# Minibinder against a bacterial transferase hexapeptide repeat protein

Target sequence: MISPPLNGACVGSVKIGRNVFINCNLLAMARGGITIEDNAMIAANVQLISNNHDPYDLCTLTCKPVLIREYAWVGAGATILPGVCIGRHAIVGAGSVVTKDVPDYAVAVGNPAKVIKMFDKEKFQED

Starting binder sequence: GPDDPNATYRVQVRPRRPSPDNQINLTFVDLSLKAARELAATMRRSARRRGQDVVVTIEQLPPQ

Here is the predicted structure of the unmutated complex.
Amino acid sequence: MISPPLNGACVGSVKIGRNVFINCNLLAMARGGITIEDNAMIAANVQLISNNHDPYDLCTLTCKPVLIREYAWVGAGATILPGVCIGRHAIVGAGSVVTKDVPDYAVAVGNPAKVIKMFDKEKFQED
Amino acid sequence: GPDDPNATYRVQVRPRRPSPDNQINLTFVDLSLKAARELAATMRRSARRRGQDVVVTIEQLPPQ
Repeated sequence: MISPPLNGACVGSVKIGRNVFINCNLLAMARGGITIEDNAMIAANVQLISNNHDPYDLCTLTCKPVLIREYAWVGAGATILPGVCIGRHAIVGAGSVVTKDVPDYAVAVGNPAKVIKMFDKEKFQED
Repeated sequence: GPDDPNATYRVQVRPRRPSPDNQINLTFVDLSLKAARELAATMRRSARRRGQDVVVTIEQLPPQ
């Protein structure tokens, strides 16, 4: 039974910008809201998860939005957890589990994902 | 029913004729009816612009 949780009734939405590429087998759990901005790239088998269960009360859902910023690239098989923002021009490595925001121009990999590199933003061409 | 403000919906995007070159399977769950309709319209417009032959479905999820 999905009923509104006592601490947050949420019925989700998905907003997808222009020129977004989404490969196959996306699963988007959108109860907390999912936004994918212009020119982002989502590779195959990605999971975007904007809700979870409260571990102290499994009948309660916690909902936090997922935001994939412009030109972000989410690698194949990555899982993005509730409340995470993937920054502009950021890259999430394949198979990563992202538990915290990834800064603009950063590369994050692993489970849990860690930032391993920052790009020089002056080298990006933006329209 | 469709008038229940707490009902949630699944939107799926699949190719009408799957092939090795087109195995799109996009699944969005836990949307309001309004959000599901808006997303489906967006997906259908995008597919038309790209010449992609897809089926976009909206299905009410069972109560939890």

All structures and binding effects described here are predicted by computation, and none has been measured in an experiment.

## The second strand and the helix

The first mutant carries L26M, and computed binding goes down relative to the starting design, which serves as the template, the best design so far. Binder position 26 lies in the second strand, where leucine rests against target I22. Methionine keeps that contact and also reaches the target's own L26. Touching more of the target is evidently not enough. The longer, more flexible side chain may be awkward to fit where the two backbones run close together.

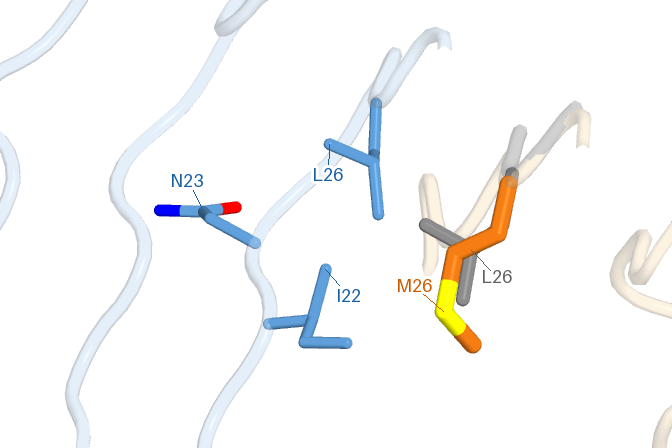
The L26M change near target I22, N23 and L26, with the old side chain in gray, the new one in orange and target residues in blue. The close-ups each come from a single predicted structure, whose polar contacts are dashed; the text follows the consensus of the predictions, so the two can differ.

With R50F, in the binder's helix, computed binding also goes down. The arginine donates a hydrogen bond to the backbone of target V20. Phenylalanine has no donor in its side chain and finds no lasting contact in exchange. Farther away, binder T8 and S32 lose touch with target V11, and binder D30 loses its backbone hydrogen bond to target G12. The arginine may act as a polar tether that helps hold the whole binder in position.

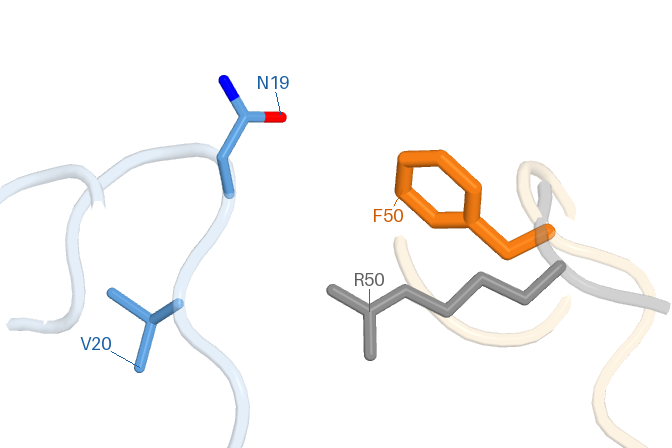
Position 50 in the R50F mutant, shown with target N19 and V20.

The helix change L39F sends computed binding sharply down. Leucine lies against a hydrophobic patch formed by target V14 and I16, and phenylalanine touches the same residues, so the contacts alone do not explain the drop. One possibility is that a rigid aromatic ring fits poorly into a space that suits leucine, especially as binder F28 already uses this patch.

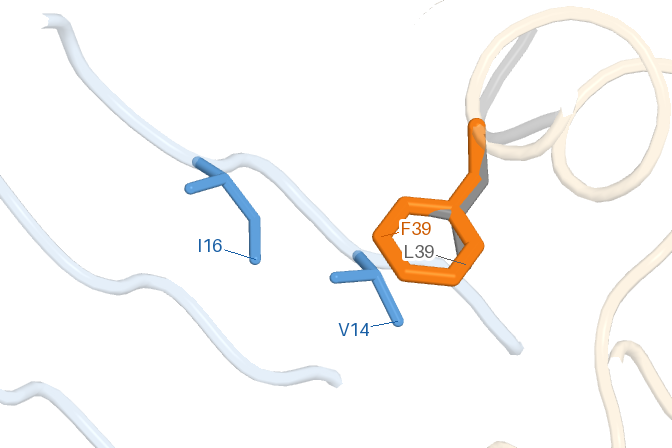
The L39F change beside target V14 and I16.

Computed binding falls steeply with A35E, earlier in the same helix. The template's alanine sits against target S13, while glutamate extends to both G12 and S13. At the same time, the backbone hydrogen bonds from binder D30 and S32 to target G12 disappear, as does the contact between binder T8 and target V11. The likely explanation is that a long, charged side chain has too little room here and pushes the neighboring backbone away from the target.

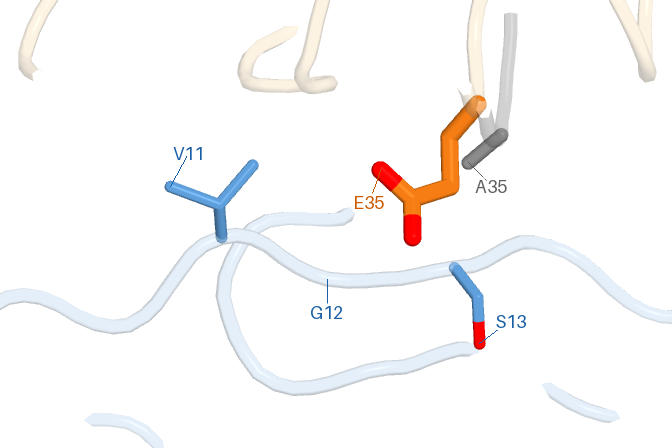
The A35E change with target V11, G12 and S13.

## Around the target's G12 loop

S32A leaves computed binding about the same, and the template is kept. Binder S32 is in the loop between the second strand and the helix, where it touches target V11 and makes a backbone hydrogen bond to target G12. Alanine preserves the hydrogen bond, which needs no particular side chain, but gives up the V11 contact. Binder T8 also loses V11, binder D30 loses its bond to G12, and binder L31 loses target V14. In this template, those losses carry no clear net cost.

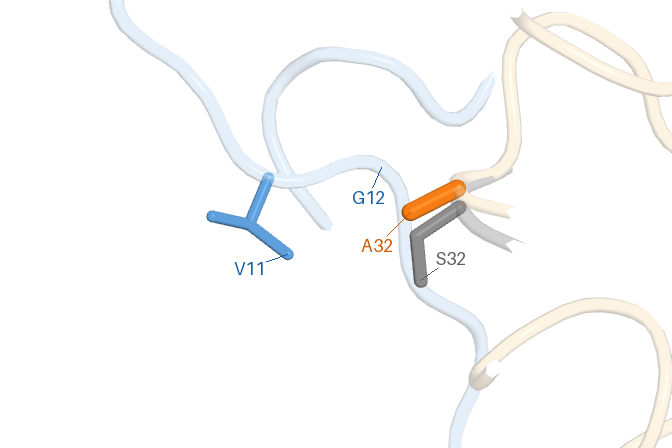
Binder position 32 in the S32A mutant, next to target V11 and G12.

When the helix takes A35D, computed binding goes down. Aspartate touches target S13 just as alanine does, and the surrounding contacts hold. The penalty is smaller than with the longer glutamate, which is consistent with crowding at this position. Both side chains are acidic, however, so the cost of bringing a charge into a tight interface could also contribute.

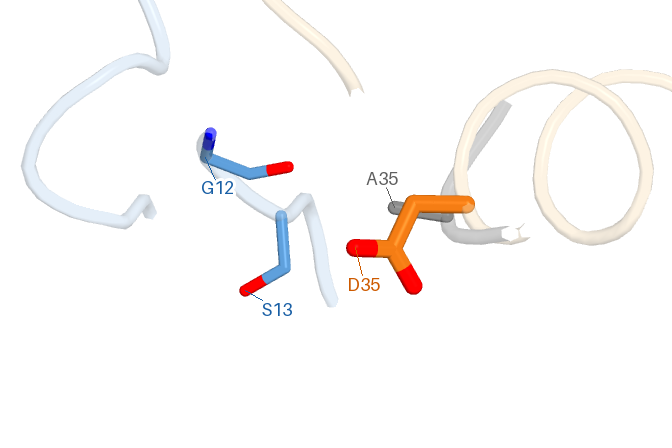
The A35D change facing target G12 and S13.

## The C-terminal end and the strand pairing

P63T makes no appreciable difference to computed binding and is not kept. Position 63 is in the loop at the binder's C-terminus, and neither proline nor threonine holds a consistent contact with the target. Relaxing the backbone and adding a hydroxyl here seems to have little bearing on the interface.

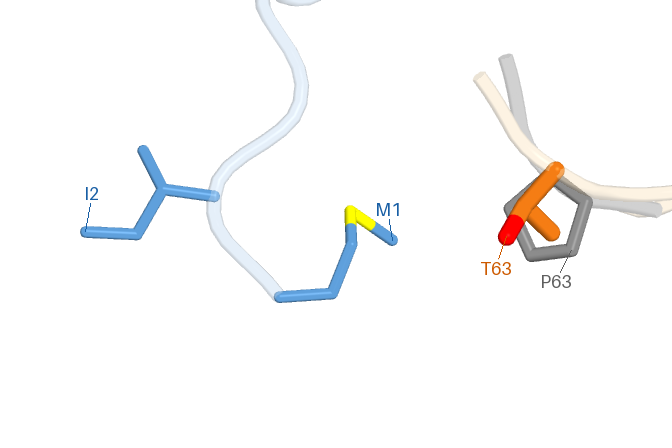
The P63T change, with target M1 and I2.

Computed binding goes up with L26A, and this mutant becomes the template. In the binder's second strand, alanine gives up leucine's contact with target I22 and touches target L26 instead. Its neighbors then engage: binder I24 takes over target I22, and binder N25 rests against target C24 and forms a backbone hydrogen bond with target N23. Binder F28, meanwhile, loses its contact with target I16.

Methionine at position 26 also reaches target L26 but lowers computed binding, so that contact is unlikely to be the reason for the gain. Taken together, the two mutants suggest that a small side chain lets this end of the strand settle closer to the target.

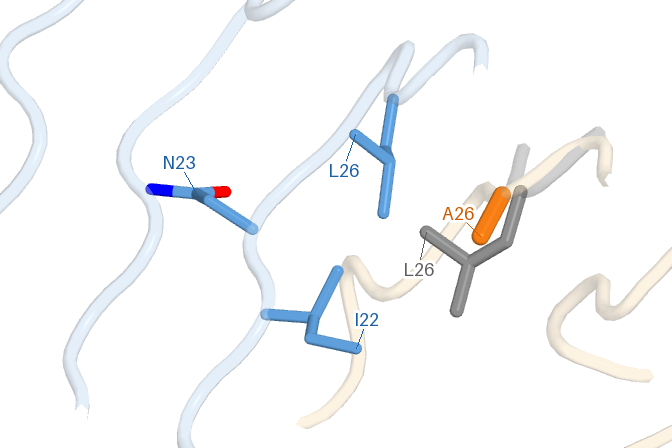
The L26A change among target I22, N23 and L26.

For L61E, computed binding is essentially unchanged, so the template keeps its leucine. This loop position near the binder's C-terminus makes no persistent contact with the target as either leucine or glutamate. Binder L31 picks up a contact with target S13, without a detectable benefit. Even a swap from hydrophobic to charged can pass unnoticed away from the interface.

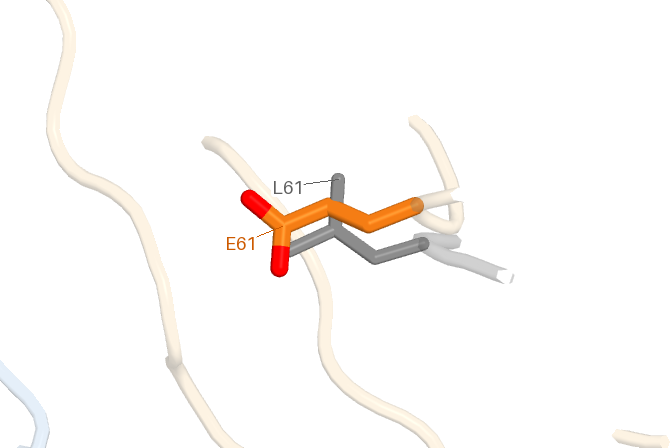
The L61E change, with no target residue close enough to be drawn.

## The helix face and the first strand

A35G raises computed binding and is carried forward along with L26A. Removing the methyl group ends this helix position's contact with target S13, and the glycine only grazes target G12. Elsewhere, binder F28 and L39 gain contact with target I16, and binder L31 with target G12. The backbone hydrogen bonds from binder N25 to target N23 and from binder D30 to target G12 are lost.

Glycine usually costs a helix some stability, but here it may allow the helix to lie closer to the hydrophobic patch. That reading fits all the changes at position 35: in the predictions, glycine beats alanine, aspartate does worse, and glutamate does much worse.

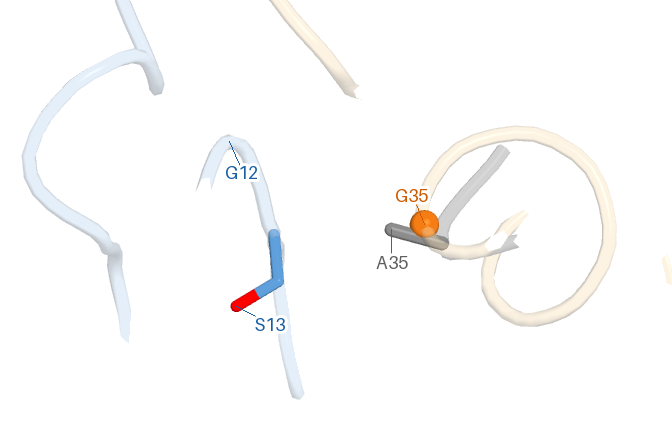
The A35G change opposite target G12 and S13.

With P15A, computed binding goes up again, and the change joins L26A and A35G in the template. Position 15 is in the binder's first strand, and neither residue there keeps contact with the target, so the effect is presumably indirect. Binder Q23 gains a backbone hydrogen bond to target C24, while binder Q64 loses its contact with target M1. Proline restricts the backbone and lacks an amide hydrogen. Replacing it may free the nearby loop to extend the pairing with the target, although the contacts do not establish this mechanism.

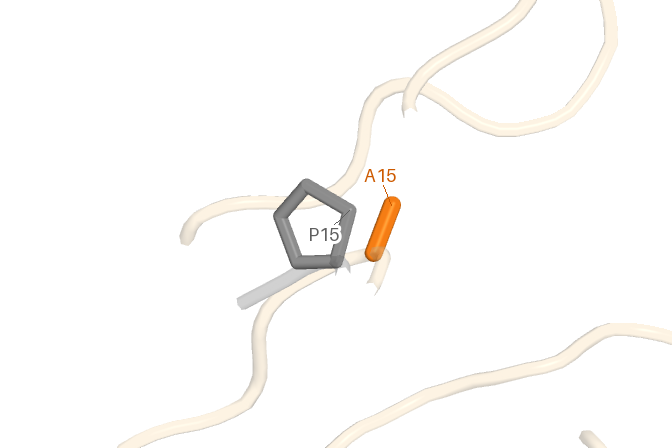
The P15A change, which has no target residue near enough to show.

L39E brings computed binding down drastically. The template's leucine covers target V14 and I16 from the helix, but with glutamate the binder can no longer be placed on the target with any confidence, so there are no new contacts to interpret. A carboxylate on this patch would probably have to shed water without finding a polar partner. Since phenylalanine also fares badly, the site appears to select for shape as well as hydrophobic character.

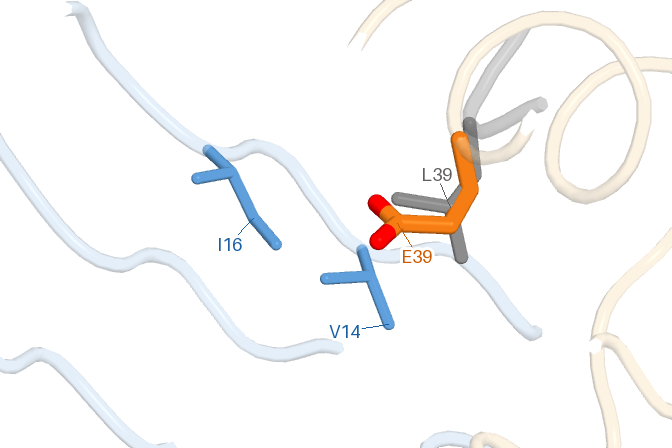
Position 39 in the L39E mutant, drawn with target V14 and I16.

## The second strand and its adjoining loop

Computed binding holds level with V29L, which is not adopted. Binder V29 makes backbone hydrogen bonds to target A28 and A30, and its side chain lies against target M29. Leucine keeps those bonds and shifts its side-chain contact to target L27. The backbone pairing seems to be what matters most here, with one hydrophobic contact standing in for the other.

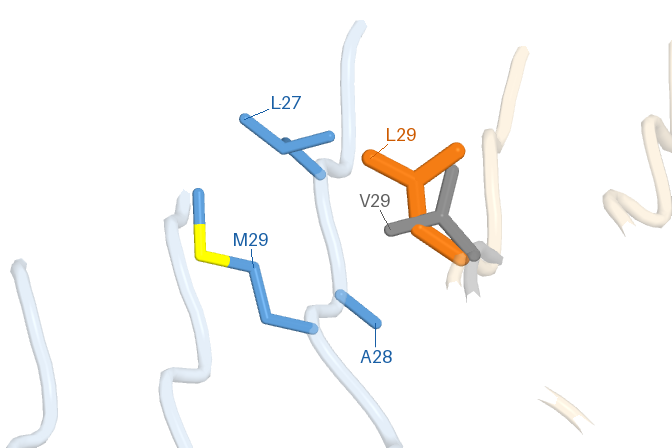
The V29L change alongside target L27, A28 and M29.

S32A, now made in the template carrying P15A, L26A and A35G, lowers computed binding. Serine and alanine both make the backbone hydrogen bond to target G12, and the only other difference is a new contact between binder N6 and target P5. These contacts do not account for the decline. Serine's hydroxyl might help stabilize the start of a helix that now contains glycine, but that is conjecture. A change that is neutral in one template need not be neutral in another.

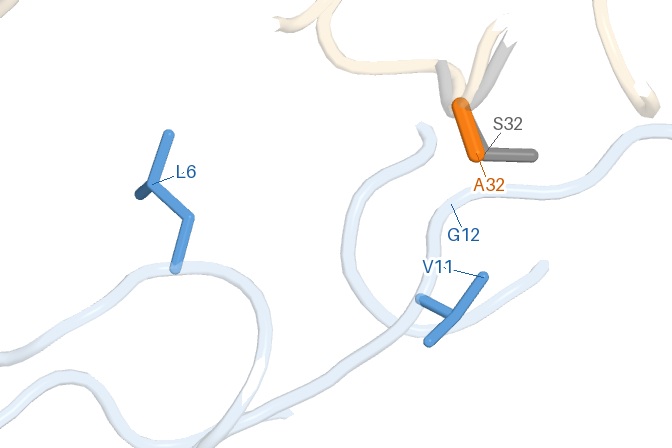
The S32A change with target L6, V11 and G12.

The D30I mutant shows a large fall in computed binding. Binder D30, toward the end of the second strand, lies against target R31 and forms a salt bridge with it. Isoleucine cannot pair with that charge and contacts target V14 instead. Binder L31 shifts too, leaving target G12 and A30 for target C10 and R31, and binder T8 loses target L6. The salt bridge probably contributes directly and also keeps this end of the strand aligned, and the new hydrophobic contacts do not make up for it.

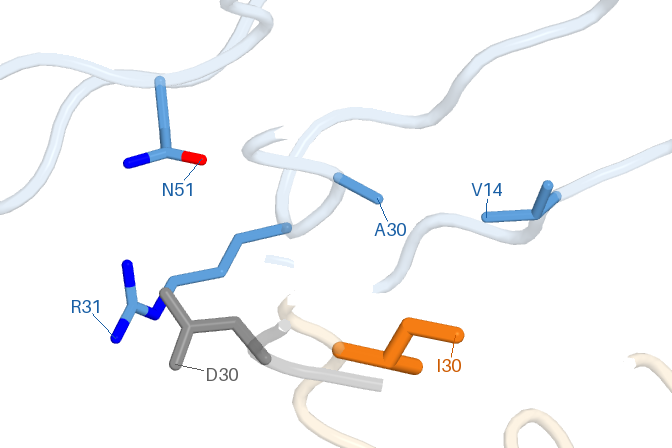
The D30I change amid target V14, A30, R31 and N51.

## The helix near target R18 to V20

R49E moves computed binding neither clearly up nor down, and the template stays as it is. Binder R49 sits in the helix close to target R18, placing positive charges near each other. Glutamate removes that potential repulsion, but only brushes R18 and forms no salt bridge. These long side chains may be mobile and well enough screened by water that the sign of the charge matters little.

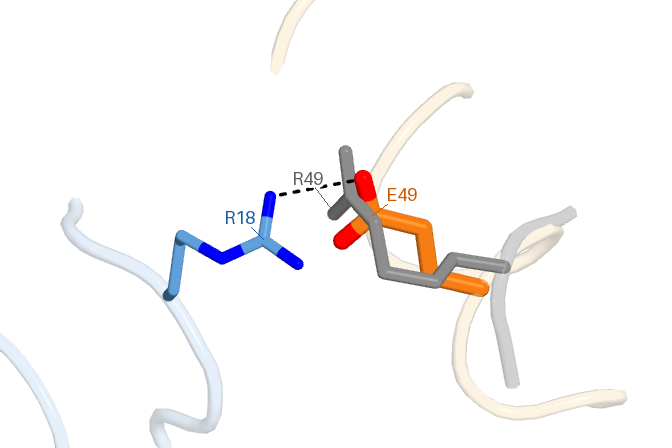
The R49E change near target R18.

Computed binding goes down with R50V. In the current template, binder R50 lies against target N19 and hydrogen bonds to the backbone of target V20. Valine is short and nonpolar and keeps neither interaction, and binder T8 also loses its contact with target L6. With both a large and a small hydrophobic replacement scoring lower, arginine's combination of reach and hydrogen bonding is the likely requirement.

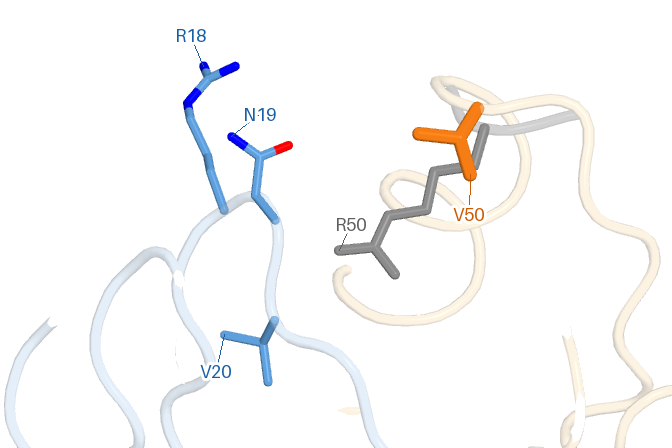
The R50V change with target R18, N19 and V20.

## The resulting design

The best design combines P15A, L26A and A35G. Its computed binding is far above that of the starting design, and its interface is predicted with confidence.

Final binder sequence: GPDDPNATYRVQVRARRPSPDNQINATFVDLSLKGARELAATMRRSARRRGQDVVVTIEQLPPQ

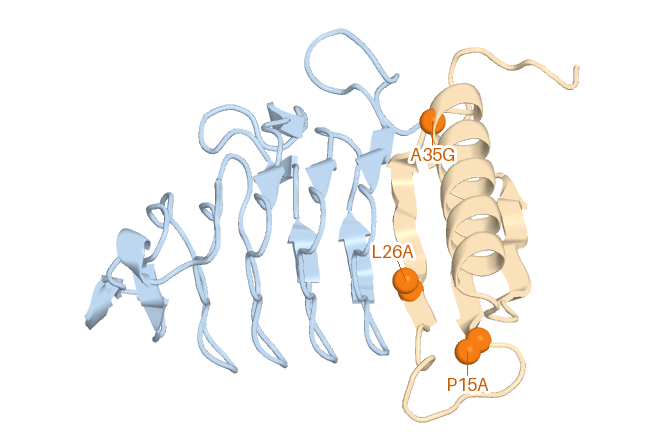
The whole final complex, with the target in pale blue, the binder in pale orange and the side chains that differ from the start as orange spheres.

## What this target wants from a binder

The predictions favor a binder that pairs a strand with the target's backbone. Binder Q23, N25, T27 and V29 hydrogen bond along the target from C24 to A30, and binder S32 adds a backbone bond to target G12. Beside this pairing, binder F28, L31, L39, T42 and M43 cover a hydrophobic surface centered on target V14 and I16. Leucine is the favored residue among those tried at position 39, where both an aromatic ring and an acid are heavily penalized.

Polar side chains appear to secure the ends of the interface. The predictions favor aspartate at binder position 30 for the salt bridge to target R31, and arginine at position 50 for the bond to the backbone of target V20. Hydrophobic replacements are best avoided at both.

Where the binder approaches the target closely, small residues are favored: alanine at position 26 and glycine at position 35, with longer side chains to be avoided at the first and acidic ones at the second. Alanine is preferred over proline at position 15, and serine is worth keeping at position 32. Positions 29, 49, 61 and 63 tolerate the changes tried, with no predicted gain.